The target is a DUF2442 domain-containing protein from Paenibacillus, possibly just one domain of it, and the binder is a 117-residue nanobody. Every structure and binding verdict here comes from computation, not experiment.

Target sequence: MNELRAVAIGPDRTEIVVGFGTNEELAAWYRSEVEVSEEEWADYTVSDFPLDKKLEWEDAGEMTLRELVADCSDFPIIAGWED

Starting nanobody: QVQLQESGGGLVQPGGSLRLSCAASGFTSRIFGMRWYRQAPGEEREFVAFIKFSGDTTNYADSVKGRFTISRDNGKNTLYLQMNSLKPEDTAVYFCVARVAYGRDSWGQGTQVTVSS

Here is the predicted structure of the unmutated complex.
């Protein structure tokens, strides 16, 4: 059973991908969506990001990432970034 | 691709009201929320209001709280900004903004609001 989850992807400024599946599956989707070259990818990391932690989101205010993306019906998505 | 077209701007006296509309097309299930921003001459763009795509959560800049109301229709294709108790300081070009994904905003062309006696 796959649960909705989020991963932070990137070298410095990470983009937050929300979706179903493994880190590898979400990363593969991200690579095709953003067209990251093989050379660039060598420096990227993929790490878990909390769906249910209350955080401040630009313009939207304080809520969980799960709440922020609750309107979406198609996944994966790029939902934000982390500095 | 999301396309946005604002309307409803114009000239209004202080204390007056105006309702802006934003017609949106090309929406996908990847839209998180919609926003109004404004830009006065010689100033940076300024956040005005946010609404989640579902319409159930809103947020406002302090300068407009209690005076402006963001809303959207049941079809999720039109965004509104009701502006009451307008002040000269509200004079700006108002932009409708849809965030397809973070860092991937779609902006309208803007509609001019002028508050002057």
């Amino acid at each position: 059973m796959n649960e909705l989850r989020a991963v932070a992807i990137g070298p410095d400024r990470t983009e937050i991908v929300v979706g179903f599946g493994t880190n590898e599956e979400l990363a593969a989707w991200y690579r095709s969506e953003v067209e990251v070259s093989e050379e660039e990818w060598a420096d990227y990391t993929v790490s878990d990001f909390p769906l249910d932690k209350k955080l401040e989101w630009e313009d939207a205010g304080e809520m969980t990432l799960r709440e922020l993306v609750a309107d979406c019906s198609d996944f994966p998505i790029i939902a934000g970034w982390e500095d | 691709q999301v396309q946005l077209q604002e309307s409803g701007g114009g000239l209004v006296q202080p204390g007056g009201s105006l309702r802006l509309s934003c017609a949106a097309s090309g929406f996908t299930s990847r839209i998180f929320g919609m926003r109004w921003y404004r830009q006065a001459p010689g100033e940076e763009r300024e956040f005005v209001a946010f609404i989640k795509f579902s319409g159930d959560t809103t947020n406002y800049a302090d300068s407009v709280k209690g005076r402006f109301t963001i809303s959207r229709d049941n079809g999720k294709n039109t965004l509104y900004l009701q502006m009451n108790s307008l002040k000269p300081e509200d004079t700006a070009v108002y932009f409708c903004v849809a965030r397809v994904a973070y860092g991937r905003d779609s902006w309208g062309q803007g509609t001019q609001v002028t508050v002057s006696s």

Residues are numbered sequentially along each chain, not by an antibody scheme. The nanobody's CDR1 lies against target V69, C72, S73, D74, I77 and A79, while its R35 and framework Y37 and F47 gather around target D59. CDR2 runs from target D59 and A60 to D71. In CDR3, R99 forms a salt bridge with target E58, and Y102 makes a backbone hydrogen bond with target I78. Each candidate is built from, and compared with, the best design so far, called the incumbent.

## Candidate 1: T57E

Binder T57, in CDR2, only grazes target M63. What is your call on T57E: keep, cut or indifferent?

Indifferent; predicted binding is about flat, and the incumbent stays. The nanobody adopts a different pose, in which the glutamate finds no lasting partner.

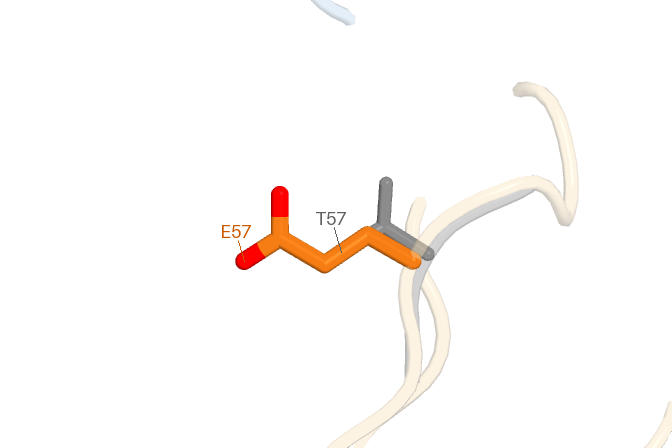
T57E, with the old binder laid onto the new pose and no target residue near enough to draw; close-ups show old side chains in gray, new ones in orange and target residues in blue. These views use one predicted model apiece and draw its polar contacts as dashes; the discussion ignores those that don't recur across predictions.

## Candidate 2: S54Y+Y102W

Binder S54, in CDR2, hydrogen-bonds to target D71 through backbone and side chain, and binder Y102 pairs with the backbone of target I78. Does S54Y+Y102W push affinity up or down?

Far down, by prediction. The complex cannot be modelled reliably. Both side chains grow and may crowd their sites, but their effects cannot be separated.

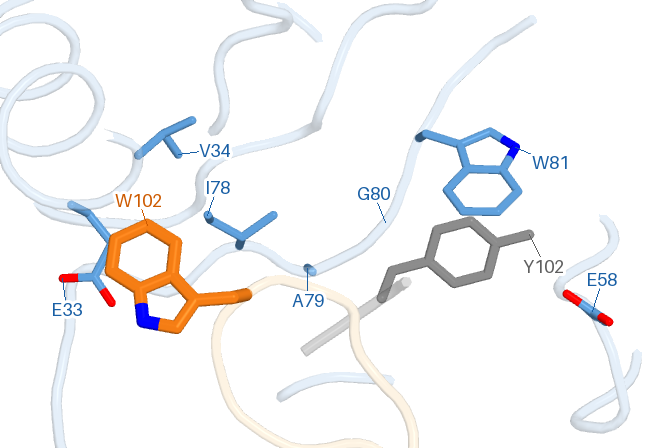
Y102W laid onto the earlier pose, with target E33, E58 and I78 to W81.

## Candidate 3: Y102I+R104Y

In CDR3, Y102 holds the backbone of target I78, while R104 has no regular partner. Does Y102I+R104Y compromise binding?

Yes, predicted binding weakens, and no dependable pose emerges. Losing the ring at binder 102 or the charge at 104 could be responsible.

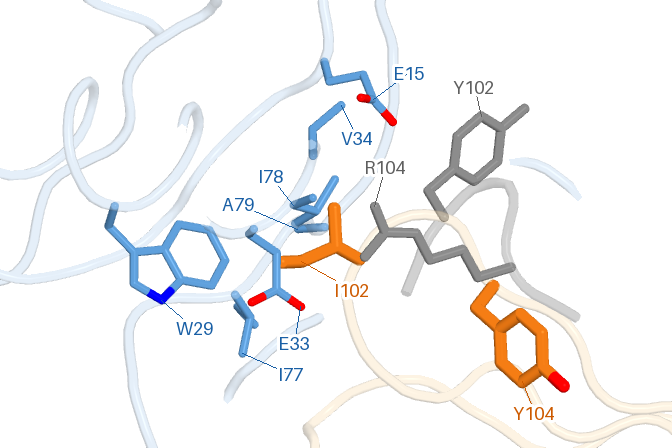
Y102I+R104Y laid onto the earlier pose, with target E15, W29, E33 and I77 to A79.

## Candidate 4: I31V

Binder I31, in CDR1, brushes target D71 and C72. Would you keep I31V, cut it or shrug?

Keep it; predicted binding improves, and this becomes the incumbent. Valine, one carbon smaller, brushes the same two residues, so the contacts do not explain the gain.

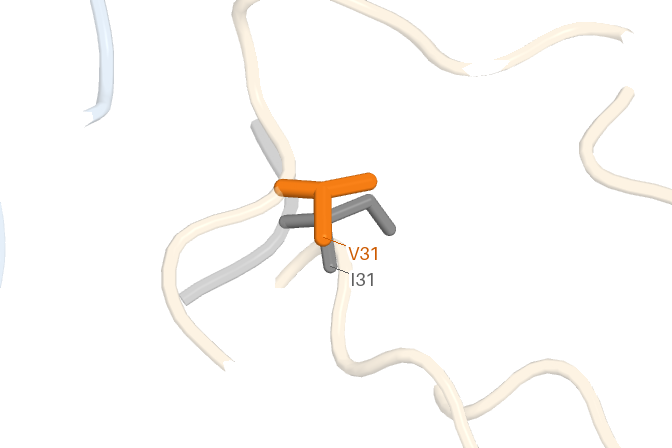
I31V, with no target residue close enough to draw.

## Candidate 5: Y102R

In the incumbent, Y102 rests on target A79 and G80 as well as bonding to I78. Which way does Y102R move affinity?

Sharply down in the prediction, with no trustworthy pose. A flexible, charged arginine is probably a poor substitute for a flat ring against this mostly nonpolar strand.

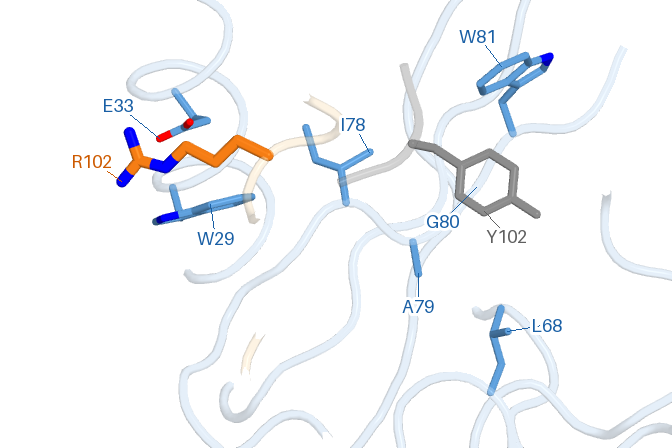
Y102R laid onto the earlier pose, with target W29, E33, L68 and I78 to W81.

## Candidate 6: G103V

Binder G103, in CDR3, makes no sustained contact with the target. Does G103V harm binding?

Yes, binding is predicted to suffer, and the pose becomes uncertain. Glycine allows backbone shapes that valine resists, and the loop may need one to position its neighbour Y102.

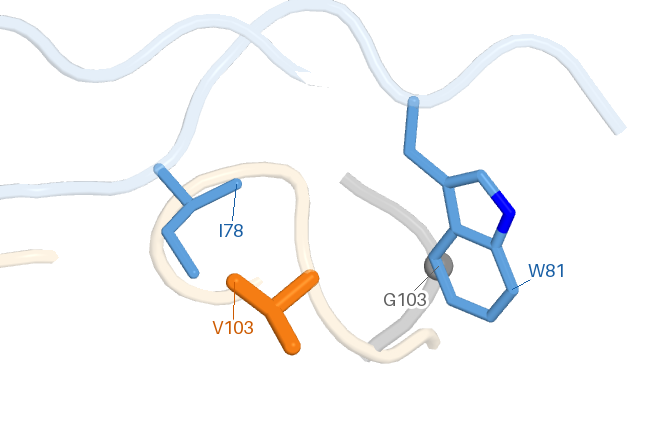
G103V, with target I78 and W81.

## Candidate 7: F32L

Binder F32, in CDR1, nestles against target L68, V69, C72, I77 and A79. Is F32L a keep, a cut or a toss-up?

A keep; computed binding improves, giving a new incumbent that carries I31V+F32L. Leucine retains target V69, I77 and A79 but lets go of L68 and C72. A smaller, branched side chain may fit this hydrophobic patch more comfortably than a rigid ring.

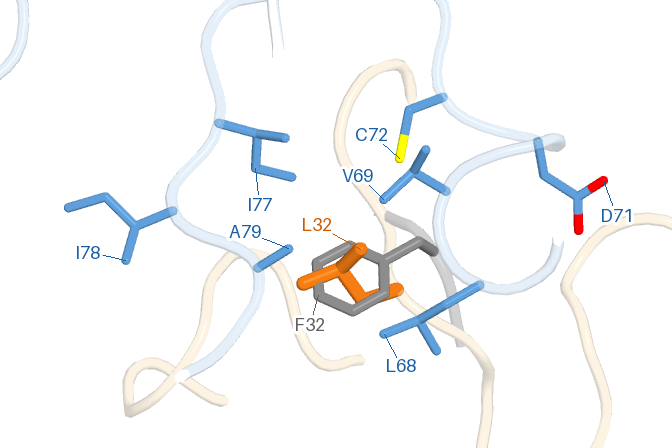
F32L, with target L68, V69, C72, I77 and A79.

## Candidate 8: R30S+V100I

Binder R30, in CDR1, forms a salt bridge with target D74, lies against D74 and I77, and hydrogen-bonds to the backbones of D74 and P76. Binder V100, in CDR3, skims target I77. Does R30S+V100I raise or lower affinity?

It raises predicted affinity, and both mutations join the incumbent. S30 keeps only the bond to the backbone of target D74, and I100 still skims I77. However, binder A101 now settles on target I77, and Y102 reaches target E15. Removing the long arginine may let CDR3 sit closer, though neither mutation is tested alone.

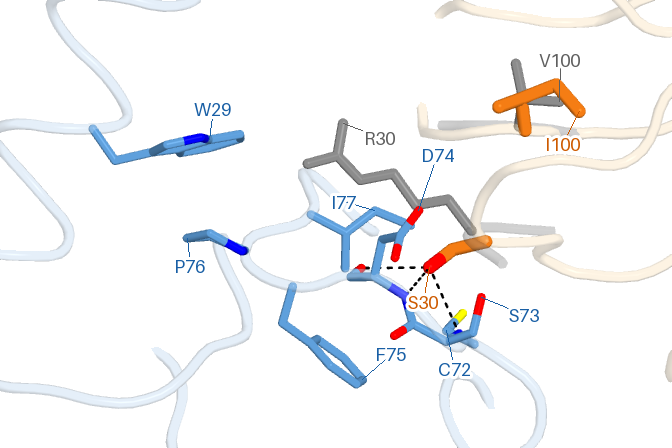
R30S+V100I, with target W29 and C72 to I77.

## Candidate 9: S54G+Y102I

Binder S54 bonds twice to target D71. Binder Y102 now spreads over target E15 and I78 to W81, keeping its backbone bond to I78. Does S54G+Y102I undermine binding?

Yes, severely, according to the prediction. G54 retains only the backbone bond, and I102 hardly reaches target I78. Binder F53 loses target D71, and L32 loses I77. New hydrogen bonds from binder S30 to target D74 and from binder A101 to target I78 do not compensate. Both trimmed sites probably contribute.

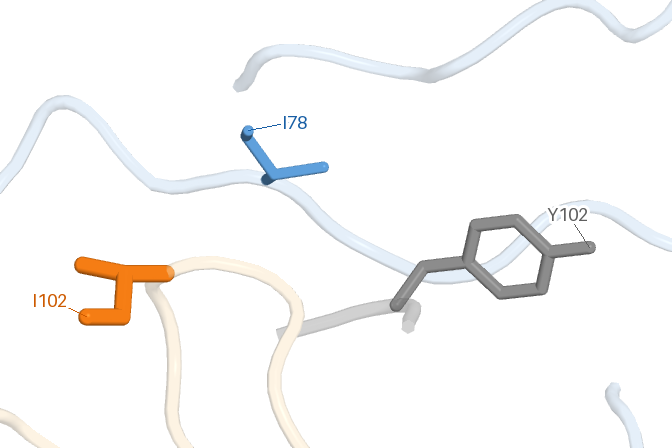
Y102I, with the old binder laid onto the new pose, beside target I78.

## Candidate 10: K52H

Binder K52, in CDR2, hydrogen-bonds to the backbone of target E67. How do you call K52H: keep, cut or indifferent?

Cut; predicted binding is much worse. Histidine actually makes more contacts, leaning on target E67 and L68 and bonding to both backbones. Binder S29 also gains a bond to target D74, though Y102 loses E15. The contacts explain little here, but lysine's positive charge may suit this acidic surface better than a mostly neutral ring.

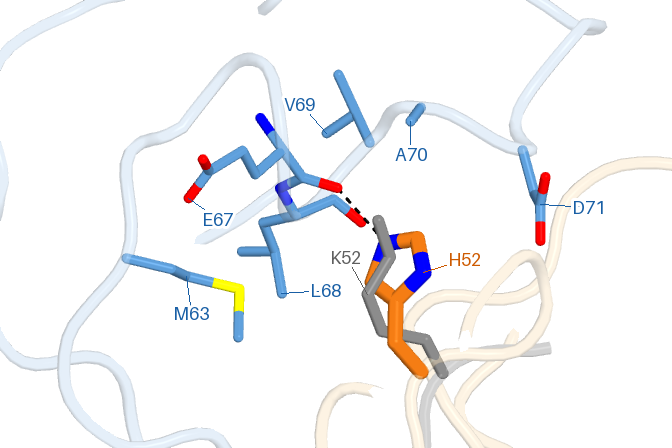
K52H, with target M63 and E67 to D71.

## Candidate 11: F53S

Binder F53, in CDR2, lies against target D71 and bonds to it through its own backbone. Does F53S send affinity up or down?

Down, in the model. Serine preserves both kinds of contact, so the cause is not evident. The larger ring may bury more surface or steady the loop.

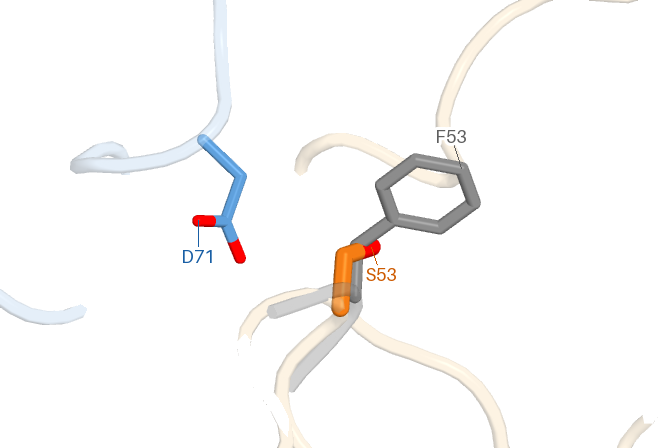
F53S, with target D71.

## Candidate 12: L32Y+S54T

Binder L32 sits on target V69, I77 and A79, and binder S54 makes its two bonds to target D71. Does L32Y+S54T weaken binding?

Yes, the predicted loss is large. T54 keeps both bonds and adds packing against D71, but Y32 holds only A79. Binder A101 leaves target I77, and Y102 loses both A79 and its bond to I78, while binder R35 gains a bond to the backbone of target E58. A bulky, polar-tipped ring in the hydrophobic patch is the likelier cause, though the pairing leaves that unproven.

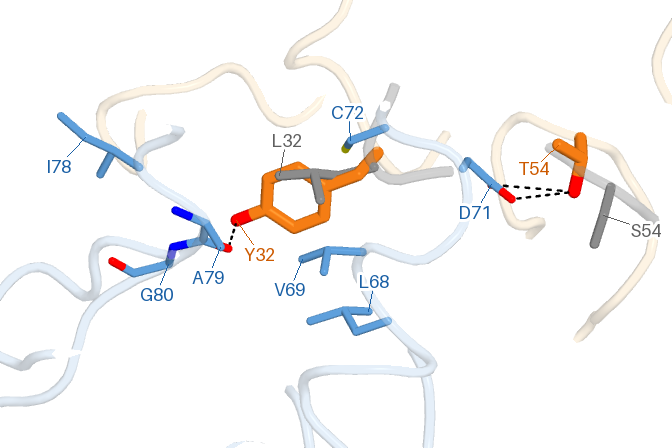
L32Y+S54T, with target L68, V69, D71, C72 and I78 to G80.

## Candidate 13: N59M

Binder N59, in CDR2, hydrogen-bonds to the backbone of target D59 and touches target A60. Should N59M be kept, cut or treated as neutral?

Cut; computed binding falls steeply, and no reliable pose is found. Methionine lacks asparagine's amide, which probably secures this stretch of target backbone.

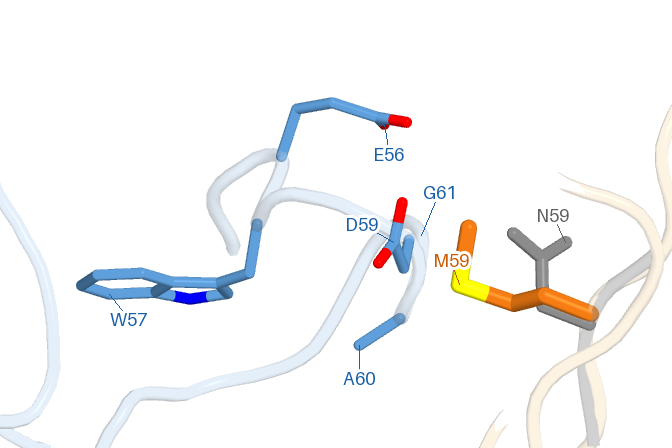
N59M laid onto the earlier pose, with target E56, W57 and D59 to G61.

## Candidate 14: Y102R

The incumbent now carries R30S+I31V+F32L+V100I, and its Y102 covers target E15 and I78 to W81. In this setting, does Y102R lift or lower affinity?

It lowers predicted affinity. Arginine forms a salt bridge with target E33 but abandons the tyrosine's contacts, and binder L32 loses target I77. Binder S30 and A101 gain backbone bonds to target D74 and I78, respectively. These polar gains apparently cannot replace the ring's broad packing.

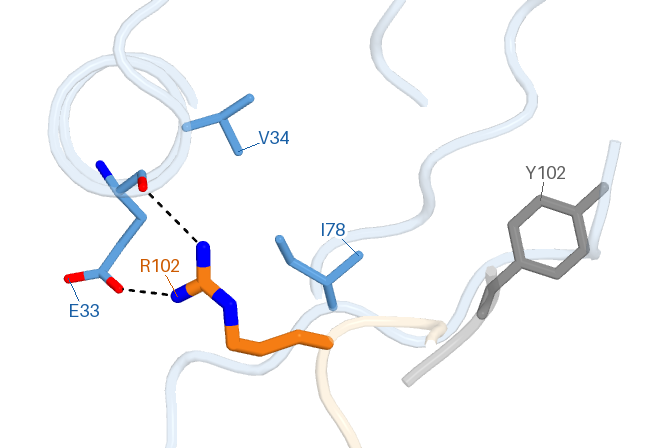
Y102R, with the old binder laid onto the new pose, beside target E33, V34 and I78.

## Candidate 15: F50E

Binder F50, in CDR2, presses against target D59 and A60. Does F50E compromise binding?

Yes, predicted binding drops heavily, leaving no credible pose. The mutation removes a packing surface and puts a negative charge near target E58 and D59, which probably repel it.

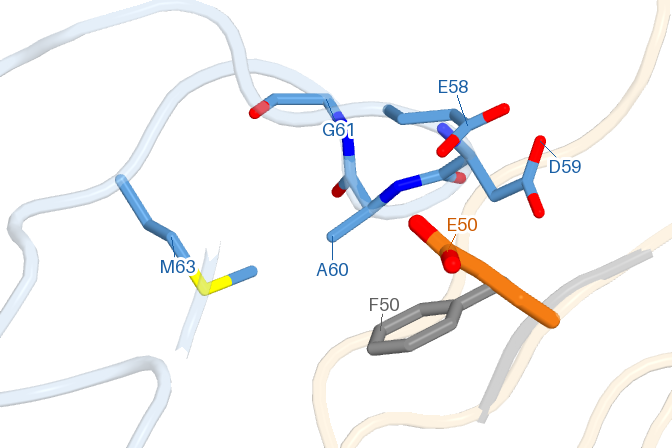
F50E laid onto the earlier pose, with target E58 to G61 and M63.

## Candidate 16: N59F+A101V

Binder N59 bonds to the backbone of target D59 and touches A60, while binder A101, in CDR3, rests on target I77. What is your verdict on N59F+A101V: keep, cut or indifferent?

Cut; modelled binding is far worse, and the pose shifts. F59 lies across target D59 to G61 without the hydrogen bond, and V101 still meets I77. Binder R35 trades its salt bridge with target D59 for a bond to that residue's backbone, F50 loses target D59, and L32 loses I77. As with N59M, the missing amide is a plausible cause, although A101V may share the blame.

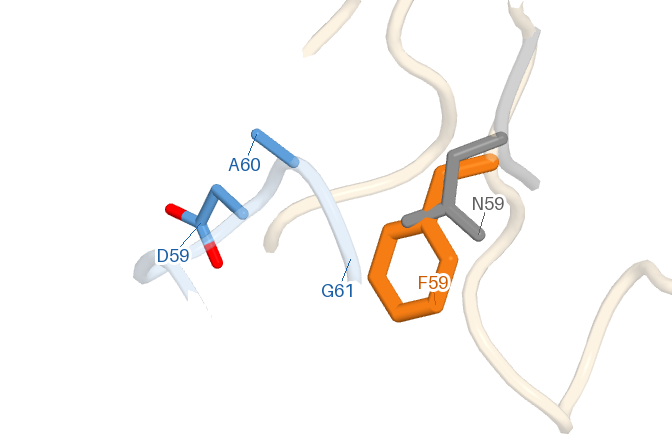
N59F, with target D59, A60 and G61.

## Candidate 17: F53S+Y102R

Binder F53 touches and bonds to target D71, and binder Y102 lies over target E15 and I78 to W81. Does F53S+Y102R take affinity up or down?

Down, by prediction, as each mutation does alone. S53 maintains the contacts with D71, R102 again swaps the strand for a salt bridge with target E33, and binder L32 loses target I77. Neither mutation appears to rescue the other.

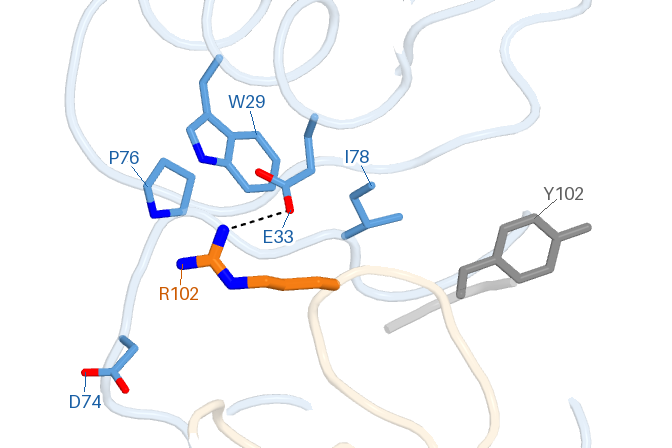
Y102R, with the old binder laid onto the new pose, beside target W29, E33, D74, P76 and I78.

## What the target asks of a binder

The best design is candidate 8, which carries R30S+I31V+F32L+V100I. It is predicted to bind far better than the starting nanobody, with moderate confidence in the modelled interface.

Final sequence: QVQLQESGGGLVQPGGSLRLSCAASGFTSSVLGMRWYRQAPGEEREFVAFIKFSGDTTNYADSVKGRFTISRDNGKNTLYLQMNSLKPEDTAVYFCVARIAYGRDSWGQGTQVTVSS

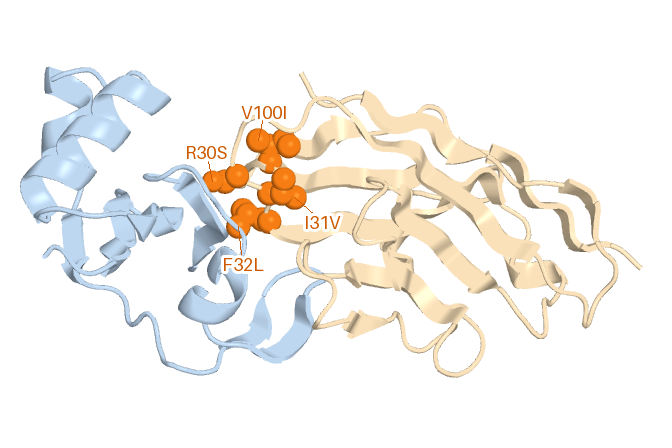
The whole final complex, with the target in pale blue, the binder in pale orange and the side chains that differ from the start as orange spheres.

Along the target strand from I77 to W81, the predictions favor tyrosine at binder 102, combining broad packing with a backbone bond to I78, and glycine beside it at 103. On the patch formed by target V69, I77 and A79, they favor leucine at binder 32 over phenylalanine and probably over tyrosine. Nearby, they prefer valine at binder 31 and, as a pair, serine at 30 with isoleucine at 100.

Around target E58 and D59, the predictions favor the ring of binder F50 and the amide of binder N59. Binder R35, Y37, F47 and R99 also hold this acidic site, though none is varied. Toward target E67 and D71, the favored binder residues are lysine at 52 and phenylalanine at 53. Serine at 54 bonds twice to D71, but is never changed alone.

The predictions argue against placing an acid at binder 50, a hydrophobic side chain at binder 59 or an arginine at 102. They also caution against judging by contacts alone: K52H adds contacts and fares much worse, while F32L sheds some and fares better.